Substitutions in a minibinder against a halobacterial protein

The target was the Halobacterial output domain-containing protein from Halobacteria, possibly a single domain of it.

Target sequence: MSTRIALDDWDRVVEELEAFGRGGEVTTDEDAVRLEFGNARVTVTRAGEVRTGMPLHDFEQTGEATLVLDHDAGELTVEGDDGEYTFRRPGG

Starting binder sequence: GILEVLKEFGISEKEVDDYTIYGLSFLENLLKGKGISIKDYPKFFKVMKEIVKEIPEVRKEVEEKMKEIKKKQPKAYEKHKKFLEELLQ

A model of the two together, with the target as the first chain:
């Protein structure tokens, strides 16, 4: 089951990302949520920036987007105007 | 072989699945067409090459993704051609 959240719905973004990151390291401050899973990471900012990184590639998105989280599958999809990106959580 | 590369970089055998995810995620997102940047991390590329070489089901999935990227995302394929084709050598 996937949860869809507009990126500007910050309270929901924080809540769902903290849940998504529970198997890793979660750092939340006023303006950003940062998740780490070994060599992989996700940063989402209140200003609307999404950055992901893992060995072999980085991804960055700015502007309007929707986050789609499937907590059971360990997938975070970033849907923007020009396509989508999926972060697959290491460790499940 | 893969064990020698794992030792070289201090990577445990338990991490092989994680490294497989790193490589497959790269290919999957190239197929989706959203822009991503390759990191210049030769050690992770070397690990991924050995995984593709030694694990048949991973090799098959990489080959299938490569064919799909070549067909559906030809600009992305050409941009990363050397990297992609080297994975299967």
């Amino acid at each position: 089951m996937s949860t869809r959240i507009a990126l500007d719905d910050w309270d929901r973004v924080v809540e769902e990302l903290e849940a998504f990151g529970r198997g890793g390291e979660v750092t939340t401050d006023e303006d950003a949520v940062r998740l780490e899973f070994g060599n992989a990471r996700v940063t989402v900012t209140r200003a609307g920036e999404v950055r992901t990184g893992m060995p072999l590639h980085d991804f960055e998105q700015t502007g309007e987007a929707t986050l789609v989280l499937d907590h059971d599958a360990g997938e975070l999809t970033v849907e923007g105007d020009d396509g989508e990106y999926t972060f697959r959580r290491p460790g499940g | 072989g893969i064990l020698e590369v794992l030792k070289e970089f201090g990577i445990s055998e338990k991490e092989v699945d994680d490294y497989t995810i790193y490589g497959l995620s790269f290919l999957e997102n190239l197929l989706k067409g959203k822009g991503i940047s390759i990191k210049d991390y030769p050690k992770f590329f070397k690990v991924m090459k050995e995984i593709v070489k030694e694990i048949p089901e991973v090799r098959k999935e990489v080959e299938e993704k490569m064919k799909e990227i070549k067909k559906k995302q030809p600009k992305a394929y050409e941009k990363h051609k050397k990297f992609l084709e080297e994975l299967l050598q």

All structures and binding outcomes described here were computed rather than measured.

The first mutant of the binder, I36R+K39S, had weaker predicted binding than the starting sequence. I36 had rested against the target's H57, F59 and Y85, while K39 had lain along target residues L56 to D58 and formed a salt bridge with D58. The mutant could not be placed reliably, but putting a charge among aromatic rings and removing a salt bridge were both plausible costs.

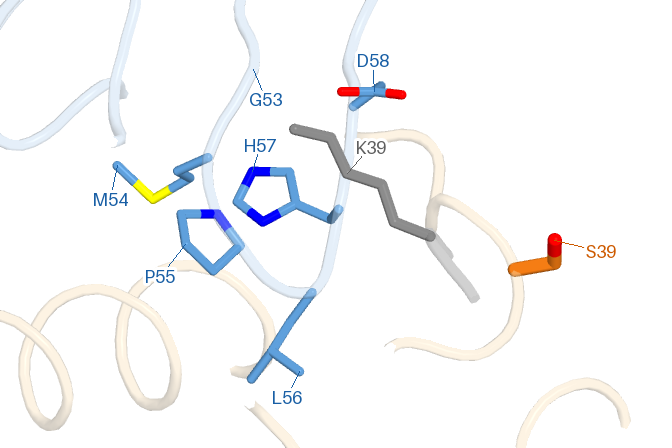
K39S beside target residues M54 to D58, with the old side chain gray, the new one orange and the target blue. Each close-up shows one of several predicted models, with close polar atoms joined by dashes; some don't hold up in repeat predictions, and the text doesn't count them.

With Y22L+K32R+F44Y, predicted binding was far weaker. On the target, Y22 had touched N39, M54, P55 and P90, K32 had paired with E84, and F44 had met P55. No dependable structure emerged, so it remained an inference that leucine could not cover the surface that the tyrosine ring had.

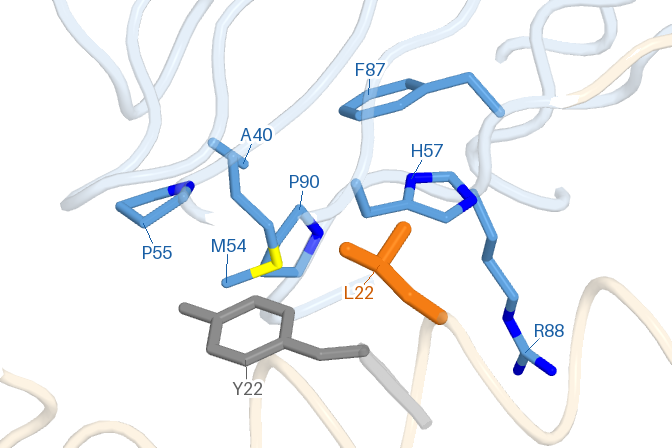
Y22L near the target's M54, P55 and P90.

N29D+I36M also bound far more weakly in the prediction. N29 had hydrogen-bonded to the backbone of target T86, and both it and I36 had touched target Y85. The new arrangement was uncertain. Aspartate lacks asparagine's side-chain hydrogen-bond donor, and methionine is more flexible than isoleucine, so either could have been responsible.

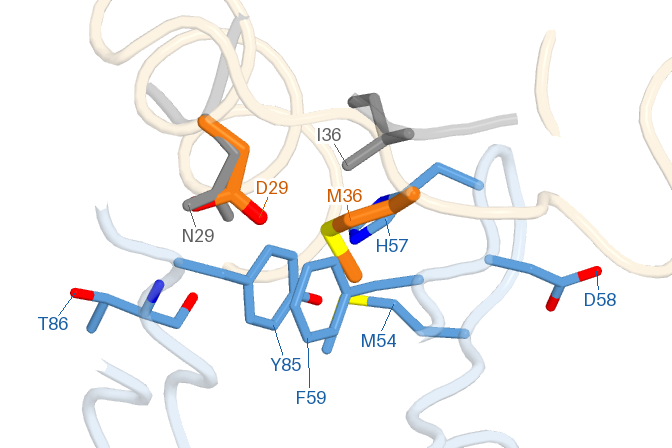
N29D+I36M with target residues H57, F59, Y85 and T86.

Next came Y22I+K39R, and predicted binding was much weaker, with no trustworthy placement. Arginine kept the positive charge, but its broader tip may not have suited the site where K39 met the target's D58 and the backbone of M54. Isoleucine meanwhile removed the ring that had lain against target P55 and P90.

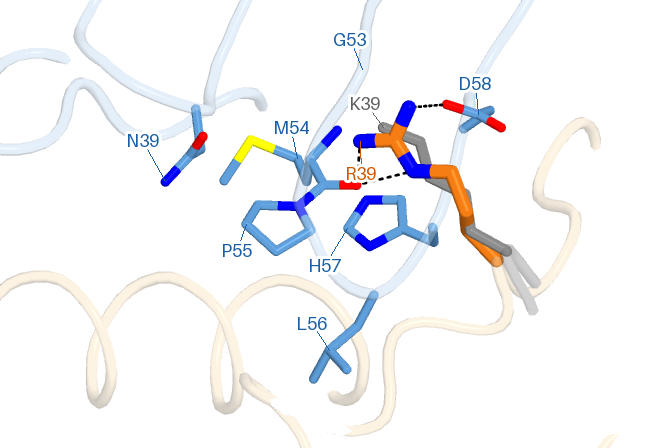
K39R alongside the target's M54, L56, H57 and D58.

D18N+F26L+G35D made predicted binding far weaker. D18 had touched target P90, F26 had leaned on target H57, and G35 had only grazed target F59. The new contacts were unresolved, although losing a ring or a flexible loop glycine could have disturbed the fit.

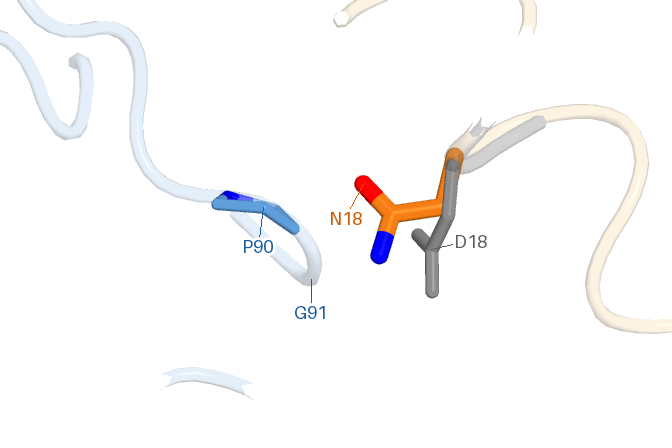
D18N next to target residues P90 and G91.

For E15Q+F26N+F44Y, computed binding was again far weaker, and no clear complex formed. E15 had hardly reached target N39, and F44Y preserved the ring that had met target P55. The sharpest chemical change, and thus a reasonable suspect, was the small polar asparagine replacing a phenylalanine against target H57.

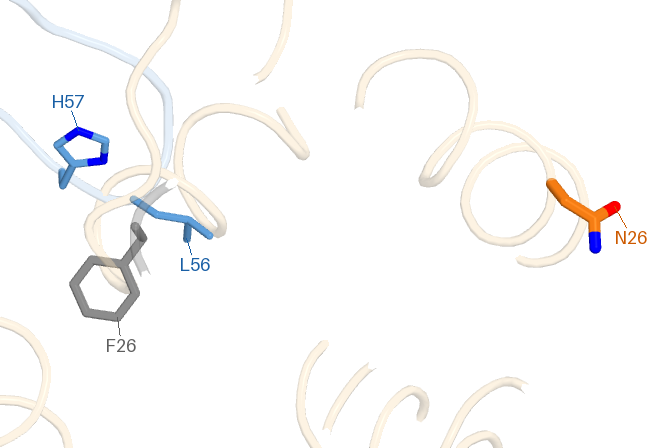
F26N with the target's L56 and H57.

K39I+M48F gave much weaker predicted binding. M48 had made no lasting contact with the target, whereas K39 had held the target's M54 to D58 stretch through packing, hydrogen bonds and a salt bridge. The mutant's position was unreliable, but a branched, uncharged isoleucine seemed a poor substitute for lysine's reach and charge.

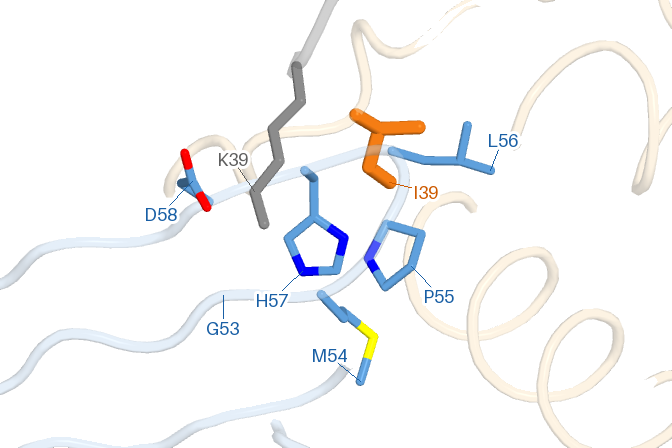
K39I beside target residues G53 to D58.

With K34M+S37K+F44Y, predicted binding was stronger, and this mutant became the parent sequence. K34 had formed a salt bridge with target D82 and a hydrogen bond with target Q61. M34 gave up both, kept the packing against the target's F59, G83 and E84, and added Y85, suggesting that this partly aromatic patch suited an uncharged chain. K37 retained the backbone hydrogen bond to target D58, and Y44 still lay against target P55. No single substitution could be given the credit.

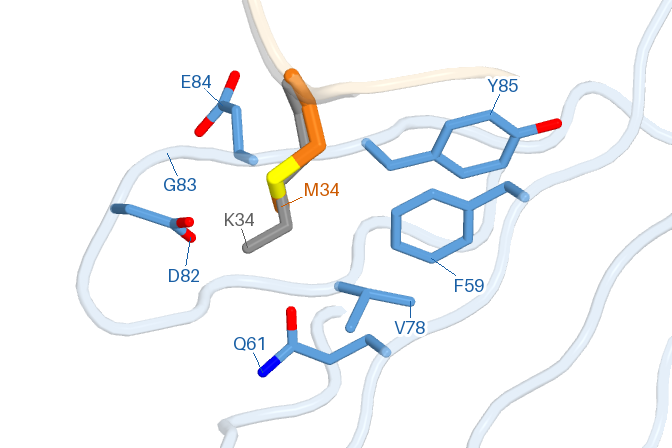
K34M among the target's F59, Q61, D82 and Y85.

Adding S25N+M48F strengthened predicted binding, and both were carried forward. S25 had simply touched target M54. N25 also reached target R88 and hydrogen-bonded to the target backbone at T86 and R88, as an amide can along an exposed strand edge. Nearby, binder K32 gained a backbone hydrogen bond with target E84, while binder D18 drew away from target P90. F48 had no steady target contact, so N25 was the likelier contributor, though it was not tested alone.

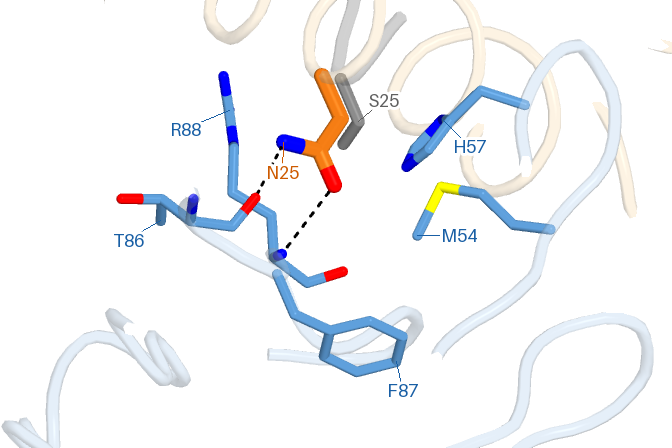
S25N near target residues M54, T86 and R88.

Against this new parent sequence, K32M+I38P was predicted to bind far more weakly. Methionine could supply neither K32's salt bridge to target E84 nor its hydrogen bond to target T86. I38 had only brushed the target, but proline may have distorted the loop between the binder's K37 and K39, both bonded to the target's backbone. There was no reliable structure to separate these explanations.

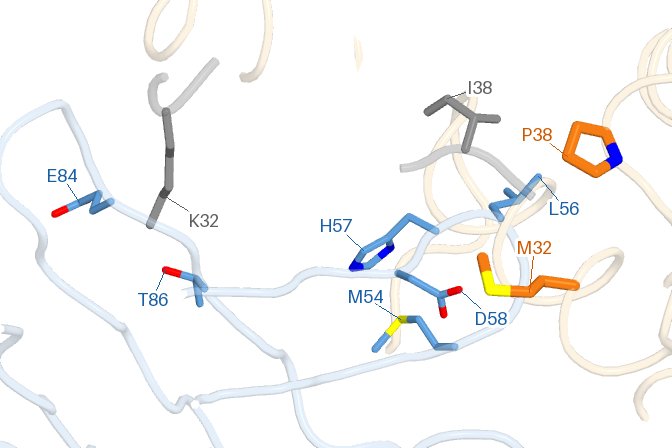
K32M+I38P with the target's L56, H57, E84 and T86.

D18Q+E28D+K32Y left predicted binding far weaker and the binder's position uncertain. D18 had been marginal, but E28 had formed a salt bridge with target R88, as K32 had with target E84. Shortening the acid and replacing the lysine with a ring may have broken both pairs.

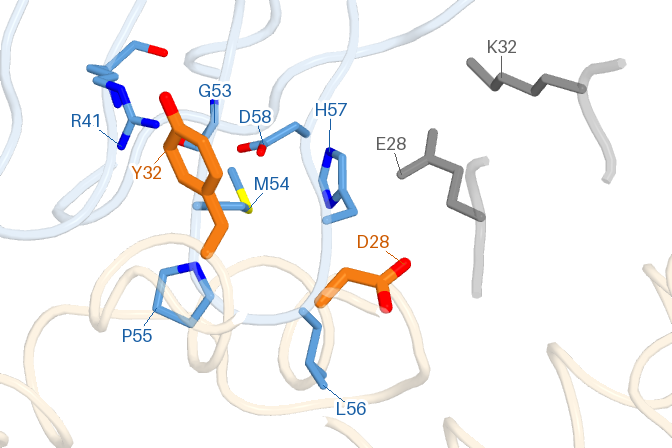
E28D+K32Y, with target residues R41 and G53 to D58 drawn.

Predicted binding for Y22W+M34Y was much weaker. W22 kept the target's M54, P55 and P90 but lost N39. Y34 stayed against target F59 and Y85 and added a hydrogen bond to target Q61, while binder K32 lost its backbone bond to target E84. The larger rings may have shifted the fit, but these modest changes did not explain so large a drop.

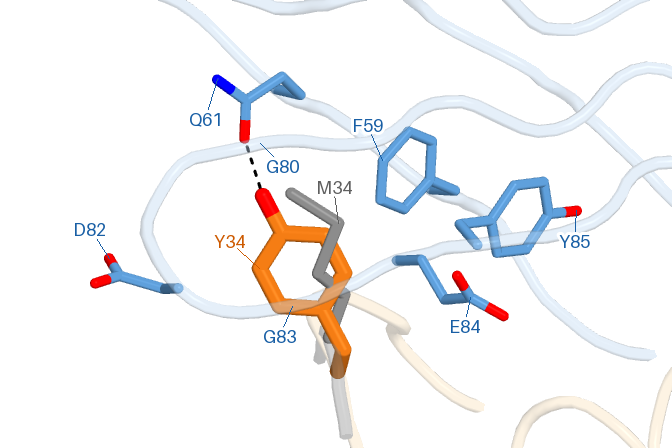
M34Y among target residues F59, Q61, D82 and Y85.

Y22H+K32R+I36M likewise had far weaker predicted binding, without a credible pose. It put a smaller, more polar ring where Y22 had covered target M54 and P55, reshaped the partner of target E84, and removed the branched chain against target F59. Any of these could have mattered.

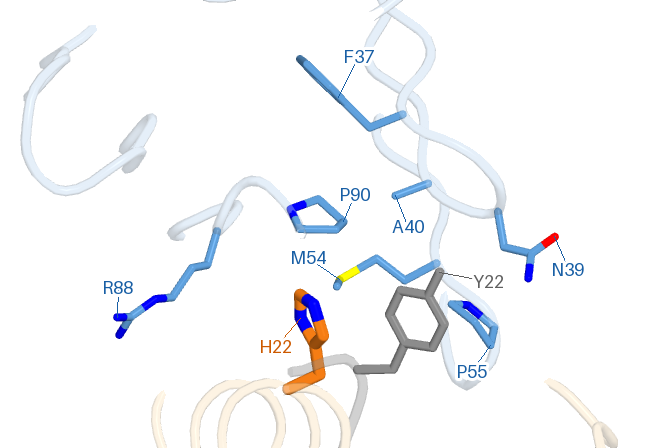
Y22H near the target's N39, M54, P55 and P90.

With N25D+E54D, modelled binding was far weaker. Binder E54 had no persistent target contact, which pointed toward position 25. The new contacts could not be established, but aspartate, although shaped like asparagine, would bring a negative charge and no side-chain donor to the target's backbone at T86 and R88.

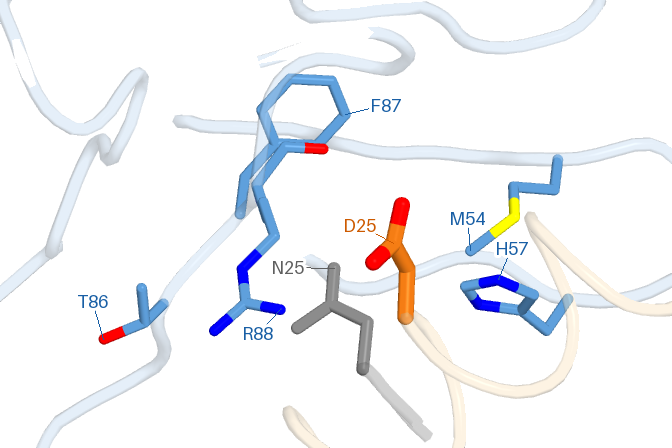
N25D beside target residues M54, T86 and R88.

G23M+Y41V weakened predicted binding greatly. Both original residues had only skimmed target L56, and the mutant had no dependable placement, so contacts offered little explanation. Methionine may have crowded a space that glycine left open, or valine may have unsettled the binder's loop.

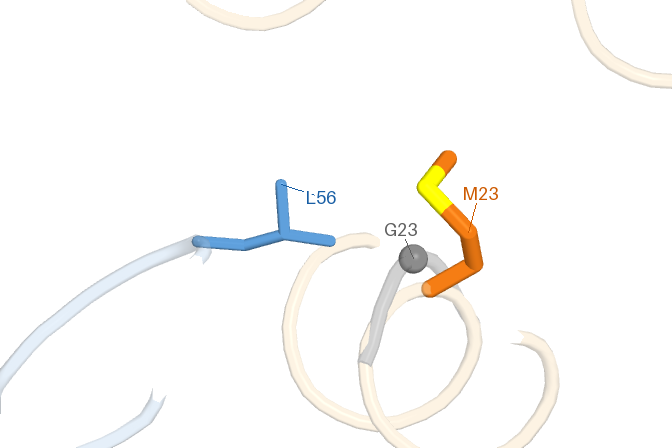
G23M next to the target's L56.

F26M+K81R showed stronger predicted binding and became the parent sequence. In the preceding design F26 had packed against target L56, whereas M26 reached both L56 and H57. Binder F48 now met target L56 too, although binder K32 lost its backbone bond to target E84. A flexible hydrophobic chain perhaps fitted here better than a rigid ring. Position 81 made no steady target contact before or after, but an indirect contribution remained possible.

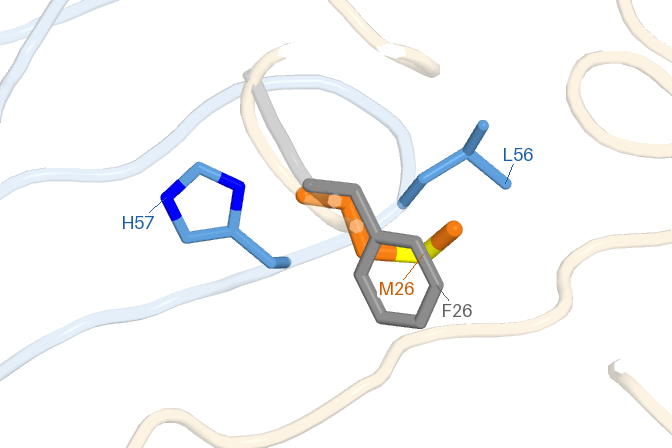
F26M with target residues L56 and H57.

For D17R+M66I, predicted binding was weaker. Neither position engaged the target steadily in either form, yet binder Y22 lost the target's N39 and P90, and binder Y44 lost target L56. This suggested an indirect effect on how the binder's helices sat.

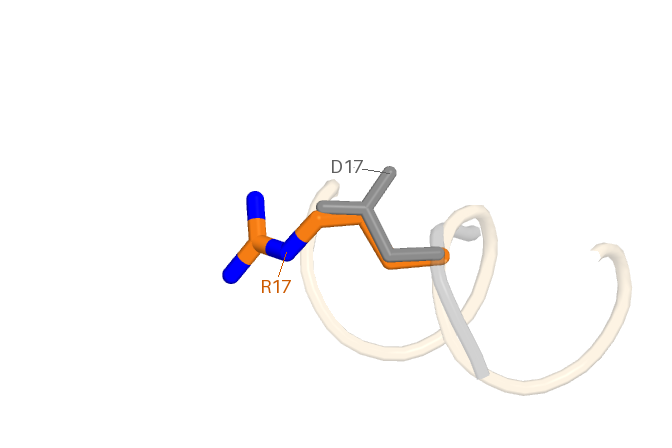
D17R on the binder, with no target residue close enough to draw.

The best design therefore carried S25N+F26M+K34M+S37K+F44Y+M48F+K81R. Its predicted binding was far stronger than that of the starting sequence, and its interface was modelled with confidence.

Final binder sequence: GILEVLKEFGISEKEVDDYTIYGLNMLENLLKGMGIKIKDYPKYFKVFKEIVKEIPEVRKEVEEKMKEIKKKQPKAYEKHRKFLEELLQ

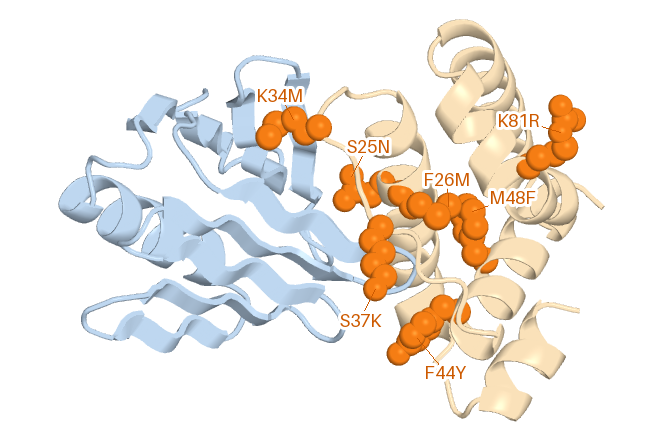
The final complex, with the target pale blue, the binder pale orange and the side chains that differ from the start as orange spheres.

Taken together, the predictions favored a binder that hydrogen-bonded to the target's backbone in two places. Asparagines at binder positions 25 and 29 engaged the strand carrying T86 and R88, while the binder's loop backbone at 37 and 39 paired with target D58 and L56. Around these bonds they favored hydrophobic packing: Y22 over target M54, P55 and P90, a flexible M26 and aromatic Y44 and F48 around target L56, and uncharged M34 and I36 against target F59. The binder's E28, K32 and K39 supplied opposite charges for the target's R88, E84 and D58, respectively.

The predictions disfavored mutants that put aspartate at binder position 25 or 29, replaced Y22, K32, I36 or K39 even with similar residues, or introduced proline at 38 or bulk at 23. Because every mutant combined substitutions, these cautions applied most firmly to the combinations tried.